E32 is the most distinctive residue of this site: an acidic side chain in a loop, with the arginines R15, R19, R35 and R39 on the helices nearby. It belongs to the target, a response regulator receiver domain protein from the bacterium Planctomycetes bacterium Pan216. Around it lie greasy patches formed by W4, V29, L40 and M44, so a binder here meets both charge and hydrophobic surface.

The binder is a nanobody, a single antibody domain that makes contact mainly through three loops, CDR1, CDR2 and CDR3. Numbering runs sequentially along each chain. Everything below, structures and outcomes alike, is computed; nothing has been measured in a laboratory.

Target sequence: MSHWILVVDHQPRSRHLLREELERDFHVVAPESGRAARRLLEDMIFDLAIIDMRLPDVNVPEWLDDIGDHTAFFALADEGELVSASHILLDALHYGAERVFEKNVPAHYILDSVRAYFESDCFADRQACRKVPMRFVQKHAACV

Starting nanobody sequence: EVQLVESGGGLVQAGGSLRLSCVASGITISDHLMAWYRQPPGNERDWVATIHYGFTFYADSVKGRFTVSRDNAKNTLYLQMNSLEPEDTATYYCWDAYKDIWGQGTLVTVSS

In silico complex, binder last:
């Protein structure tokens, strides 16, 4: 059974490498913009999203707050001069990221983590819940 | 220049059928996630159907009546609409999720 992964990374080279690696095992959708990715989560179900914490067209912390527990996600961040990747990734964990990575890691490390996640008890627990696209999520209709 | 151009809309009686086309130029859509949306008069744009490779997904309101398909040789996305109802009246748009681009829309009016 092949899972569906949304890859949200505005940088073409890293997006292409990650899509190519993951497509060996999974169905991958890799839009070029955060705005398109946000629309896809509204209308479709993904088993995992992999989200760059810095996107030029979307306020990522605000978007992650909207996502909540609806869609499991991994977070990616670049090392910056003023704000370290560690600080950005700690914020992502606060917003509920299942895993976090610096973008300089080889794509196969992310693939191995995706495989491990889909075999995990955490993922099995999420699969026990009935999933709907985000546009149908009611405020108090939480997945149990 | 990247463009999506819809066609095939028109006036049809309830129970009728229409086939919409969306021709892409300036990009190849064969490996893109593509979707149809519709905007009923005075309402927000609603998702209708999605295609990615050979996988298709439909809004509950159109399942069994609408079929999304793609002809990669013609770089064209289709929406076959059968058993049309007055509630299907809307402007229909195609969307390329990868480039985040929309067509201009084509109007479908279903009379009772």
């Amino acid at each position: 059974m092949s899972h569906w992964i949304l890859v949200v990374d505005h940088q073409p080279r890293s997006r292409h490498l990650l899509r190519e690696e993951l497509e060996r095992d999974f169905h991958v959708v890799a839009p070029e913009s955060g705005r398109a990715a946000r629309r896809l989560l509204e209308d479709m179900i993904f088993d995992l999203a992999i989200i760059d914490m810095r996107l030029p067209d979307v306020n990522v912390p605000e978007w992650l707050d909207d996502i909540g527990d609806h869609t499991a996600f991994f977070a990616l961040a670049d090392e910056g001069e003023l704000v370290s990747a560690s600080h950005i990734l700690l914020d992502a964990l606060h917003y509920g990221a299942e895993r976090v990575f610096e973008k300089n890691v080889p794509a196969h490390y992310i693939l191995d983590s995706v495989r491990a996640y889909f075999e995990s008890d955490c993922f099995a627990d999420r699969q026990a819940c009935r999933k709907v696209p985000m546009r149908f999520v009611q405020k108090h209709a939480a997945c149990v | 220049e990247v463009q999506l151009v819809e066609s095939g809309g028109g006036l049809v009686q309830a129970g009728g059928s229409l086939r919409l086309s969306c021709v892409a130029s300036g990009i190849t859509i064969s490996d893109h996630l593509m979707a149809w949306y519709r905007q009923p008069p005075g309402n927000e744009r609603d998702w209708v159907a999605t295609i990615h490779y050979g996988f298709t997904f439909y809004a509950d309101s159109v399942k069994g009546r609408f079929t999304v398909s793609r002809d990669n040789a013609k770089n064209t996305l289709y929406l076959q609409m059968n058993s049309l109802e007055p509630e299907d009246t809307a402007t229909y748009y195609c969307w390329d999720a990868y480039k985040d681009i929309w067509g201009q829309g084509t109007l479908v009016t279903v009379s009772s």

Each variant is compared with the best design so far, which at first is the starting nanobody.

## Variant 1: Y98→W + D100→L

As a variant of the best design so far, Y98→W + D100→L is predicted to be a much weaker binder of the target, so it is not carried forward. Both positions are in CDR3. Binder Y98 packs on target R19, V29 and A30, and its side chain hydrogen-bonds to R19 and to the backbone of V28 and A30; its own backbone pairs with that of E32. Binder D100 packs on A36. The variant has no reliable predicted placement, so its new contacts cannot be read. Leucine gives up aspartate's negative charge near target arginines, which may contribute, but the pair cannot be separated here.

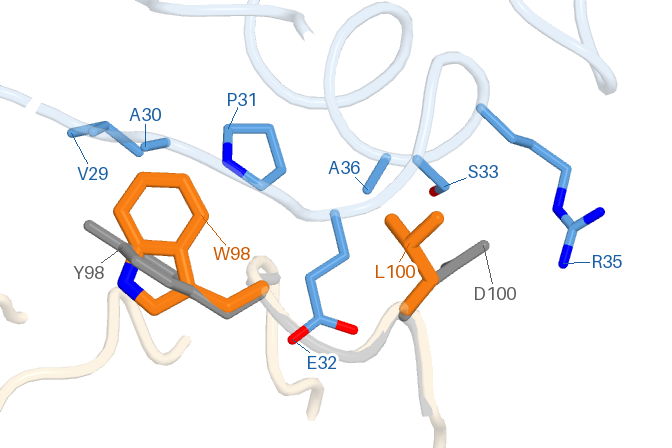
Y98→W + D100→L laid onto the earlier design's pose, with the old side chains gray, the new ones orange and target residues V29, A30, P31, E32, S33, R35 and A36 blue. The close-ups each come from a single predicted structure, whose polar contacts are dashed; the text follows the consensus of the predictions, so the two can differ.

## Variant 2: D31→N

Of the two, the best design so far and the D31→N variant, the better binder is predicted to be the best design so far, which stays in place. Binder D31, in CDR1, makes a salt bridge with target R19 and a backbone hydrogen bond to it. N31 keeps only the backbone bond, and binder Y98 loses its bond to the backbone of V28. A likely reason is that asparagine is neutral and cannot form a salt bridge with arginine.

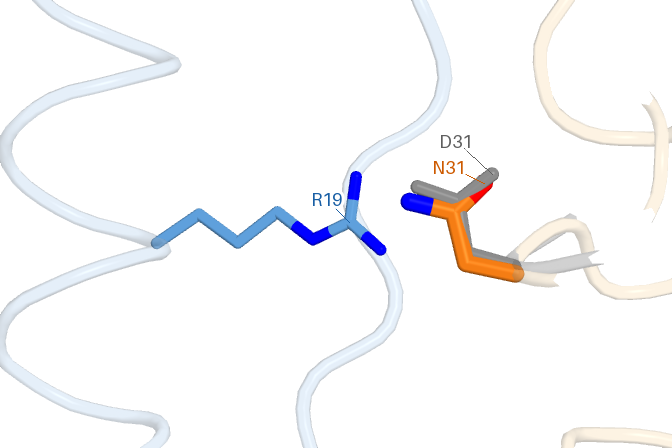
Close-up of D31→N beside target residue R19.

## Variant 3: K99→N

Replacement K99→N; predicted standing against the best design so far: far behind it. The lysine stays. In CDR3, binder K99 packs on target E32 and forms a salt bridge with it. With asparagine, the model finds no dependable pose. The simplest inference is that a neutral side chain cannot replace the positive charge that E32 attracts.

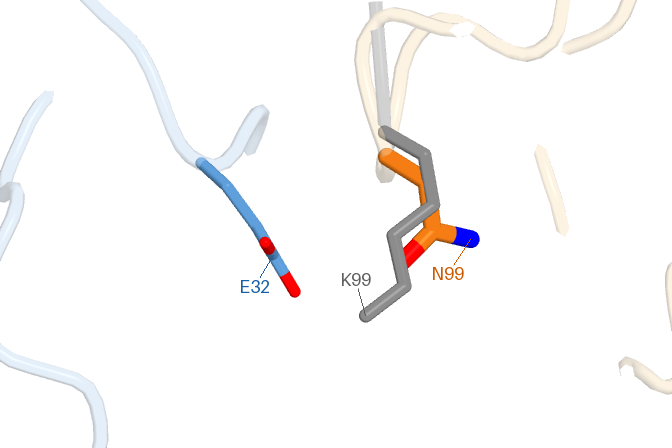
Close-up of K99→N beside target residue E32.

## Variant 4: F57→N

As a variant of the best design so far, F57→N is predicted to be a stronger binder of the target, and it becomes the new best design. Binder F57, in CDR2, packs on target W4 and M44. N57 holds no lasting contact with the target, and binder H52 gives up its packing on V29. The contacts therefore do not explain the gain; they show only that the phenylalanine's packing is dispensable in the model.

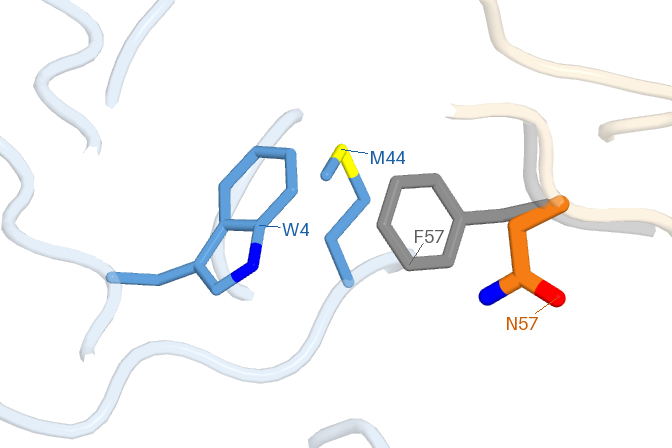
Close-up of F57→N with target residues W4 and M44.

## Variant 5: H52→Y + W95→L

Of the two, the best design so far and the H52→Y + W95→L variant, the better binder is predicted to be the best design so far, by a wide margin, and it is kept. Binder H52, in CDR2, packs on target W4; binder W95, in CDR3, packs on A36, R39 and L40. The variant's pose is too uncertain to show what replaces these contacts. Leucine is smaller than tryptophan and lacks its aromatic rings, so lost packing is a plausible factor, though the two replacements are not tested apart.

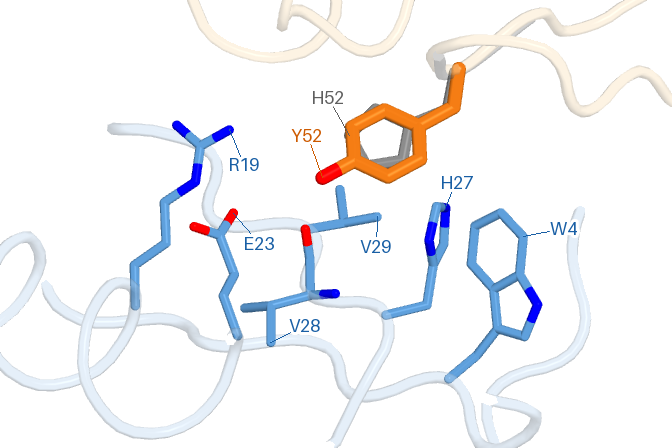
Close-up of H52→Y laid onto the earlier design's pose, with target residues W4, R19, E23, H27, V28 and V29.

## Variant 6: Y53→K

Replacement Y53→K; predicted standing against the best design so far: behind it. The tyrosine is retained. Binder Y53, in CDR2, only grazes target R19 and E23, and K53 only grazes E23. The larger change is elsewhere: binder D31 loses both its salt bridge and its backbone hydrogen bond with R19. Lysine's positive charge may sit poorly near that arginine.

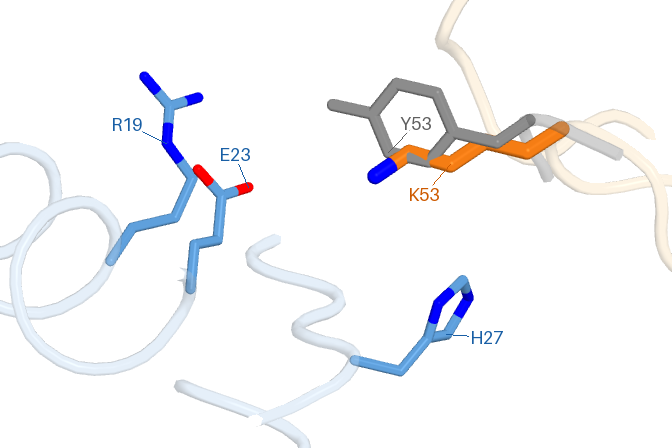
Close-up of Y53→K with target residues R19, E23 and H27.

## Variant 7: D100→G

As a variant of the best design so far, D100→G is predicted to be a much weaker binder of the target, and it is set aside. In the current best design, binder D100 packs on target A36 and makes a salt bridge with R35. The glycine variant has no trustworthy pose. Glycine has no side chain beyond a hydrogen, so it offers no charge to R35, a likely source of the loss.

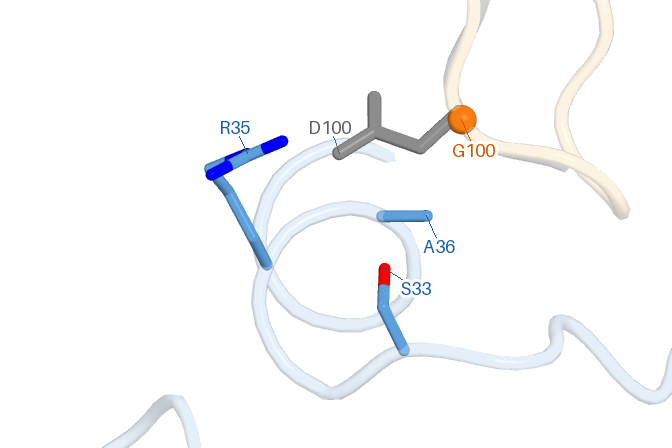
Close-up of D100→G laid onto the earlier design's pose, with target residues S33, R35 and A36.

## Variant 8: D100→F

Of the two, the best design so far and the D100→F variant, the better binder is predicted to be the best design so far, again by a large margin, and the aspartate remains. The starting contacts are the same: a salt bridge with target R35 and packing on A36. Phenylalanine is large where glycine is tiny, yet it too leaves the pose unsettled. What the two share is the missing negative charge, which fits the idea that R35 needs an acidic partner.

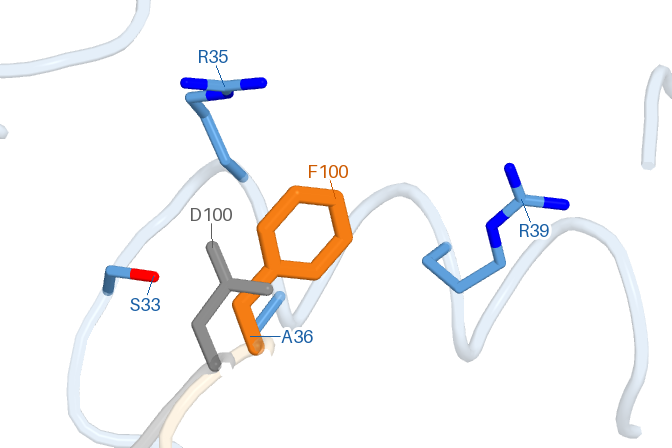
Close-up of D100→F with target residues S33, R35, A36 and R39.

## Variant 9: Y53→R + Y98→A

Replacements Y53→R + Y98→A; predicted standing against the best design so far: about level with it. The best design is unchanged. R53 gains a salt bridge with target E23, while A98 keeps only the backbone pairing with E32, losing the tyrosine's side-chain contacts with R19, V28, V29 and A30. Binder D31 also loses its contacts with R19. The new attraction between opposite charges may offset some of these losses, but the pair's separate effects are unknown.

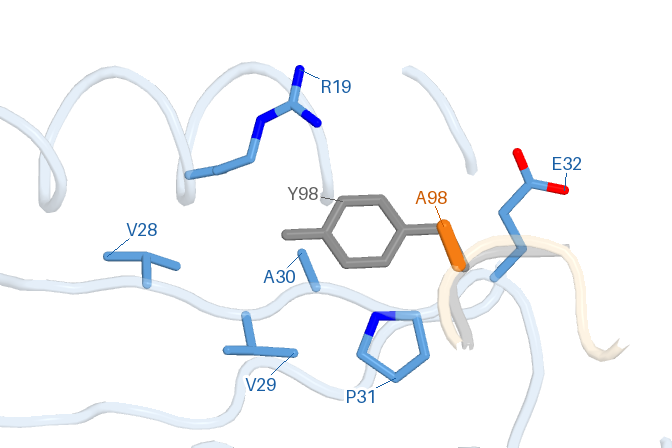
Close-up of Y98→A with target residues R19, V28, V29, A30, P31 and E32.

## Variant 10: T50→H

As a variant of the best design so far, T50→H is predicted to be a stronger binder of the target, and it becomes the new best design. Position 50 is in CDR2, and both the threonine and the histidine pack on target M44. The contact partner does not change, so the gain may come from histidine's larger, aromatic side chain offering M44 more surface.

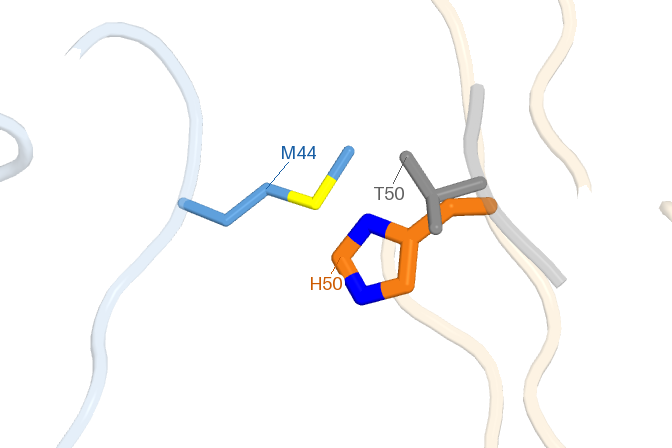
Close-up of T50→H beside target residue M44.

## Variant 11: F55→S

Of the two, the best design so far and the F55→S variant, the better binder is predicted to be neither, and the existing design is kept. Binder F55, in CDR2, packs on target W4 and H27; S55 keeps W4 but loses H27. Since a small polar side chain does about as well, the phenylalanine's bulk seems to add little overall.

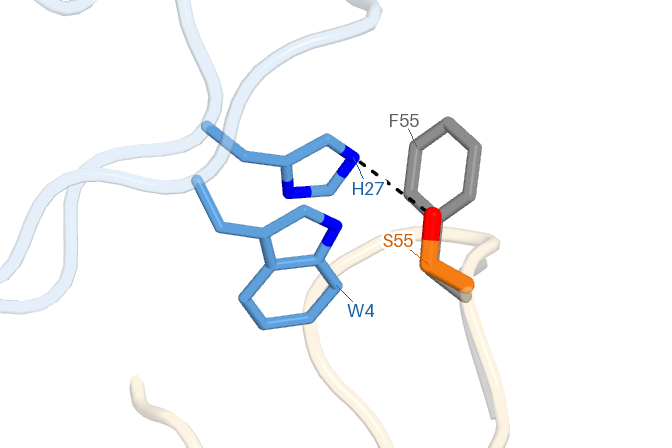
Close-up of F55→S with target residues W4 and H27.

## Variant 12: F55→I + Y98→Q

Replacements F55→I + Y98→Q; predicted standing against the best design so far: ahead of it. Both are carried forward. I55 still packs on target W4 and H27. Q98 keeps a side-chain bond to the backbone of A30 and the backbone pairing with E32, and now packs on E32, but loses contact with R19, V28 and V29. Binder H52 no longer packs on W4. Glutamine, being polar, can still hydrogen-bond without an aromatic ring; whether it, the isoleucine or both bring the gain is unresolved.

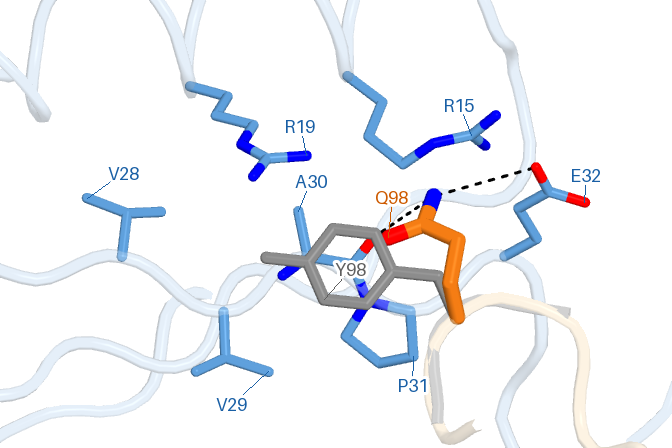
Close-up of Y98→Q with target residues R15, R19, V28, V29, A30, P31 and E32.

## Variant 13: D31→A

As a variant of the best design so far, D31→A is predicted to be an equally effective binder of the target, so the best design does not change. Here binder D31 makes only a backbone hydrogen bond to target R19, with no salt bridge, and A31 has no stable contact at all. That bond appears to contribute little in this design.

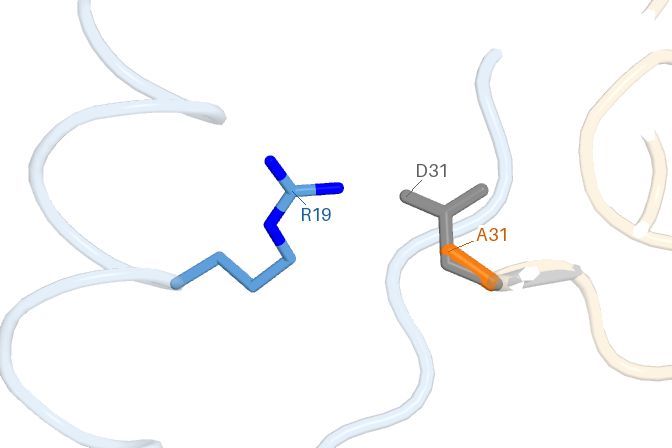
Close-up of D31→A beside target residue R19.

## Variant 14: H50→T + Y53→P

Of the two, the best design so far and the H50→T + Y53→P variant, the better binder is predicted to be the best design so far, by a wide margin, and it stands. T50 still packs on target M44. Binder Y53 now hydrogen-bonds to R19 and E23, whereas P53 touches nothing steadily, and binder H52 loses its contacts with H27. Proline's side chain cannot hydrogen-bond, a probable factor, though H50→T may share the blame.

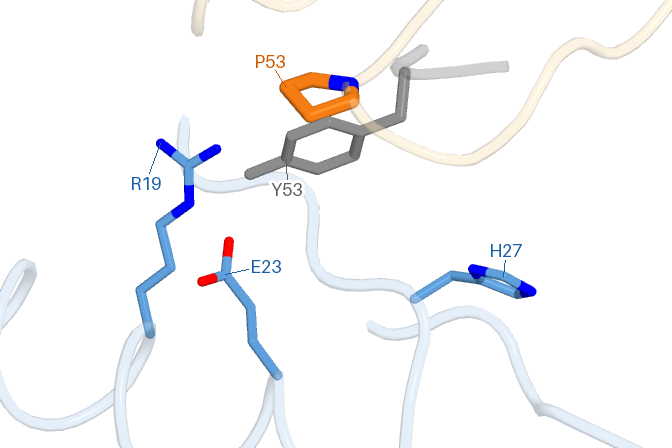
Close-up of Y53→P with target residues R19, E23 and H27.

## Variant 15: D31→N + I55→R

Replacements D31→N + I55→R; predicted standing against the best design so far: behind it. Neither is adopted. N31 keeps the backbone hydrogen bond to target R19. R55 still packs on W4 and H27 and adds a hydrogen bond to H27. Binder H52 trades its H27 contacts for W4 and the backbone of V28. These contacts do not explain the decline, and it cannot be assigned to either replacement.

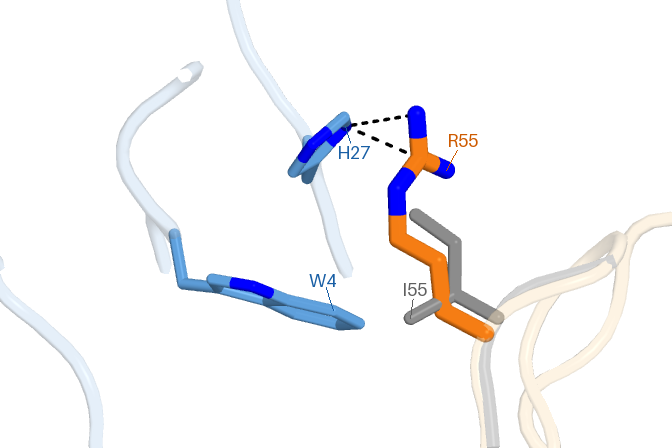
Close-up of I55→R with target residues W4 and H27.

## Variant 16: N57→P

As a variant of the best design so far, N57→P is predicted to be a much weaker binder of the target, and the asparagine stays. Binder N57 makes only marginal contact with target W4, and P57 makes none that lasts. Binder H52, however, loses its hydrogen bond to H27 and its packing there. Proline's rigid ring restricts the backbone, so it may disturb the loop that holds H52.

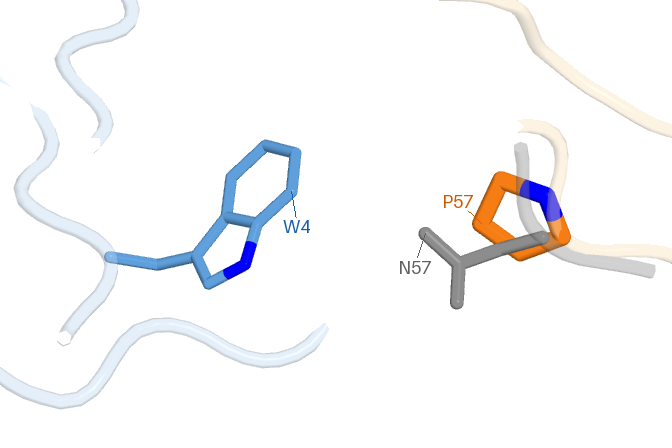
Close-up of N57→P beside target residue W4.

## Variant 17: H50→T + Q98→Y

Of the two, the best design so far and the H50→T + Q98→Y variant, the better binder is predicted to be the best design so far, which is kept. T50 still packs on target M44. Y98 gains packing on V29 and A30 and keeps its bonds to A30 and E32, but loses its packing on E32; binder H52 loses V29. Threonine's smaller size may weaken the M44 contact, but the two effects are not separated.

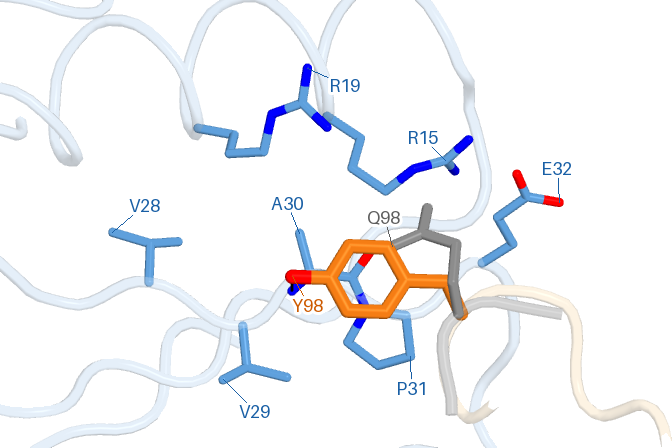
Close-up of Q98→Y with target residues R15, R19, V28, V29, A30, P31 and E32.

## The best design overall

The best design overall is the one reached with F55→I + Y98→Q, which also carries F57→N and T50→H. It is predicted to bind far better than the starting nanobody, with a confidently modelled interface.

Final nanobody sequence: EVQLVESGGGLVQAGGSLRLSCVASGITISDHLMAWYRQPPGNERDWVAHIHYGITNYADSVKGRFTVSRDNAKNTLYLQMNSLEPEDTATYYCWDAQKDIWGQGTLVTVSS

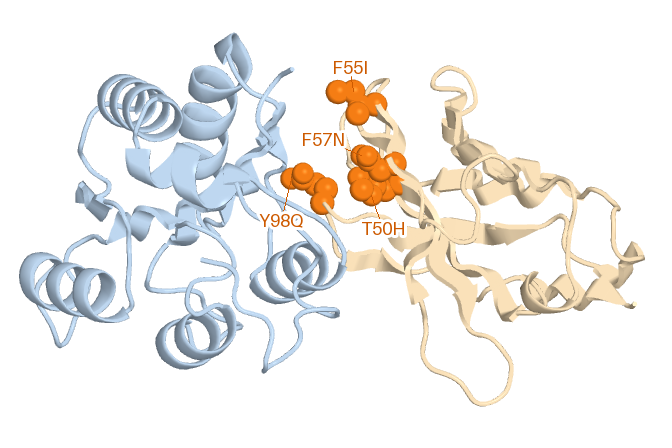
The whole final complex, with the target pale blue, the binder pale orange and the side chains that differ from the start shown as orange spheres.

## What this target wants from a binder

The predictions favor opposite charges in CDR3. Position 99 wants a positive side chain for target E32, and position 100 a negative one for R35: every replacement tried at 100 fares far worse, two of them alone. W95 covers A36, R39 and L40 and looks worth keeping, though it is tested only alongside H52. L33 and A97 also pack on L40, but neither is tested.

In CDR2, histidine at 50 is favored over threonine for packing on M44. Position 57 favors asparagine over phenylalanine, and proline there is best avoided. Position 53 suits tyrosine, which can reach R19 and E23; lysine is worse, and proline is suspect. Position 55 tolerates phenylalanine or serine about equally, and isoleucine does well together with glutamine at 98. That glutamine is promising rather than proven, since it is never tested alone. At 31, aspartate is a safe choice, but its value depends on the surrounding design.

The broader lesson is that counting contacts is not enough: F57→N loses them and is still predicted to improve binding.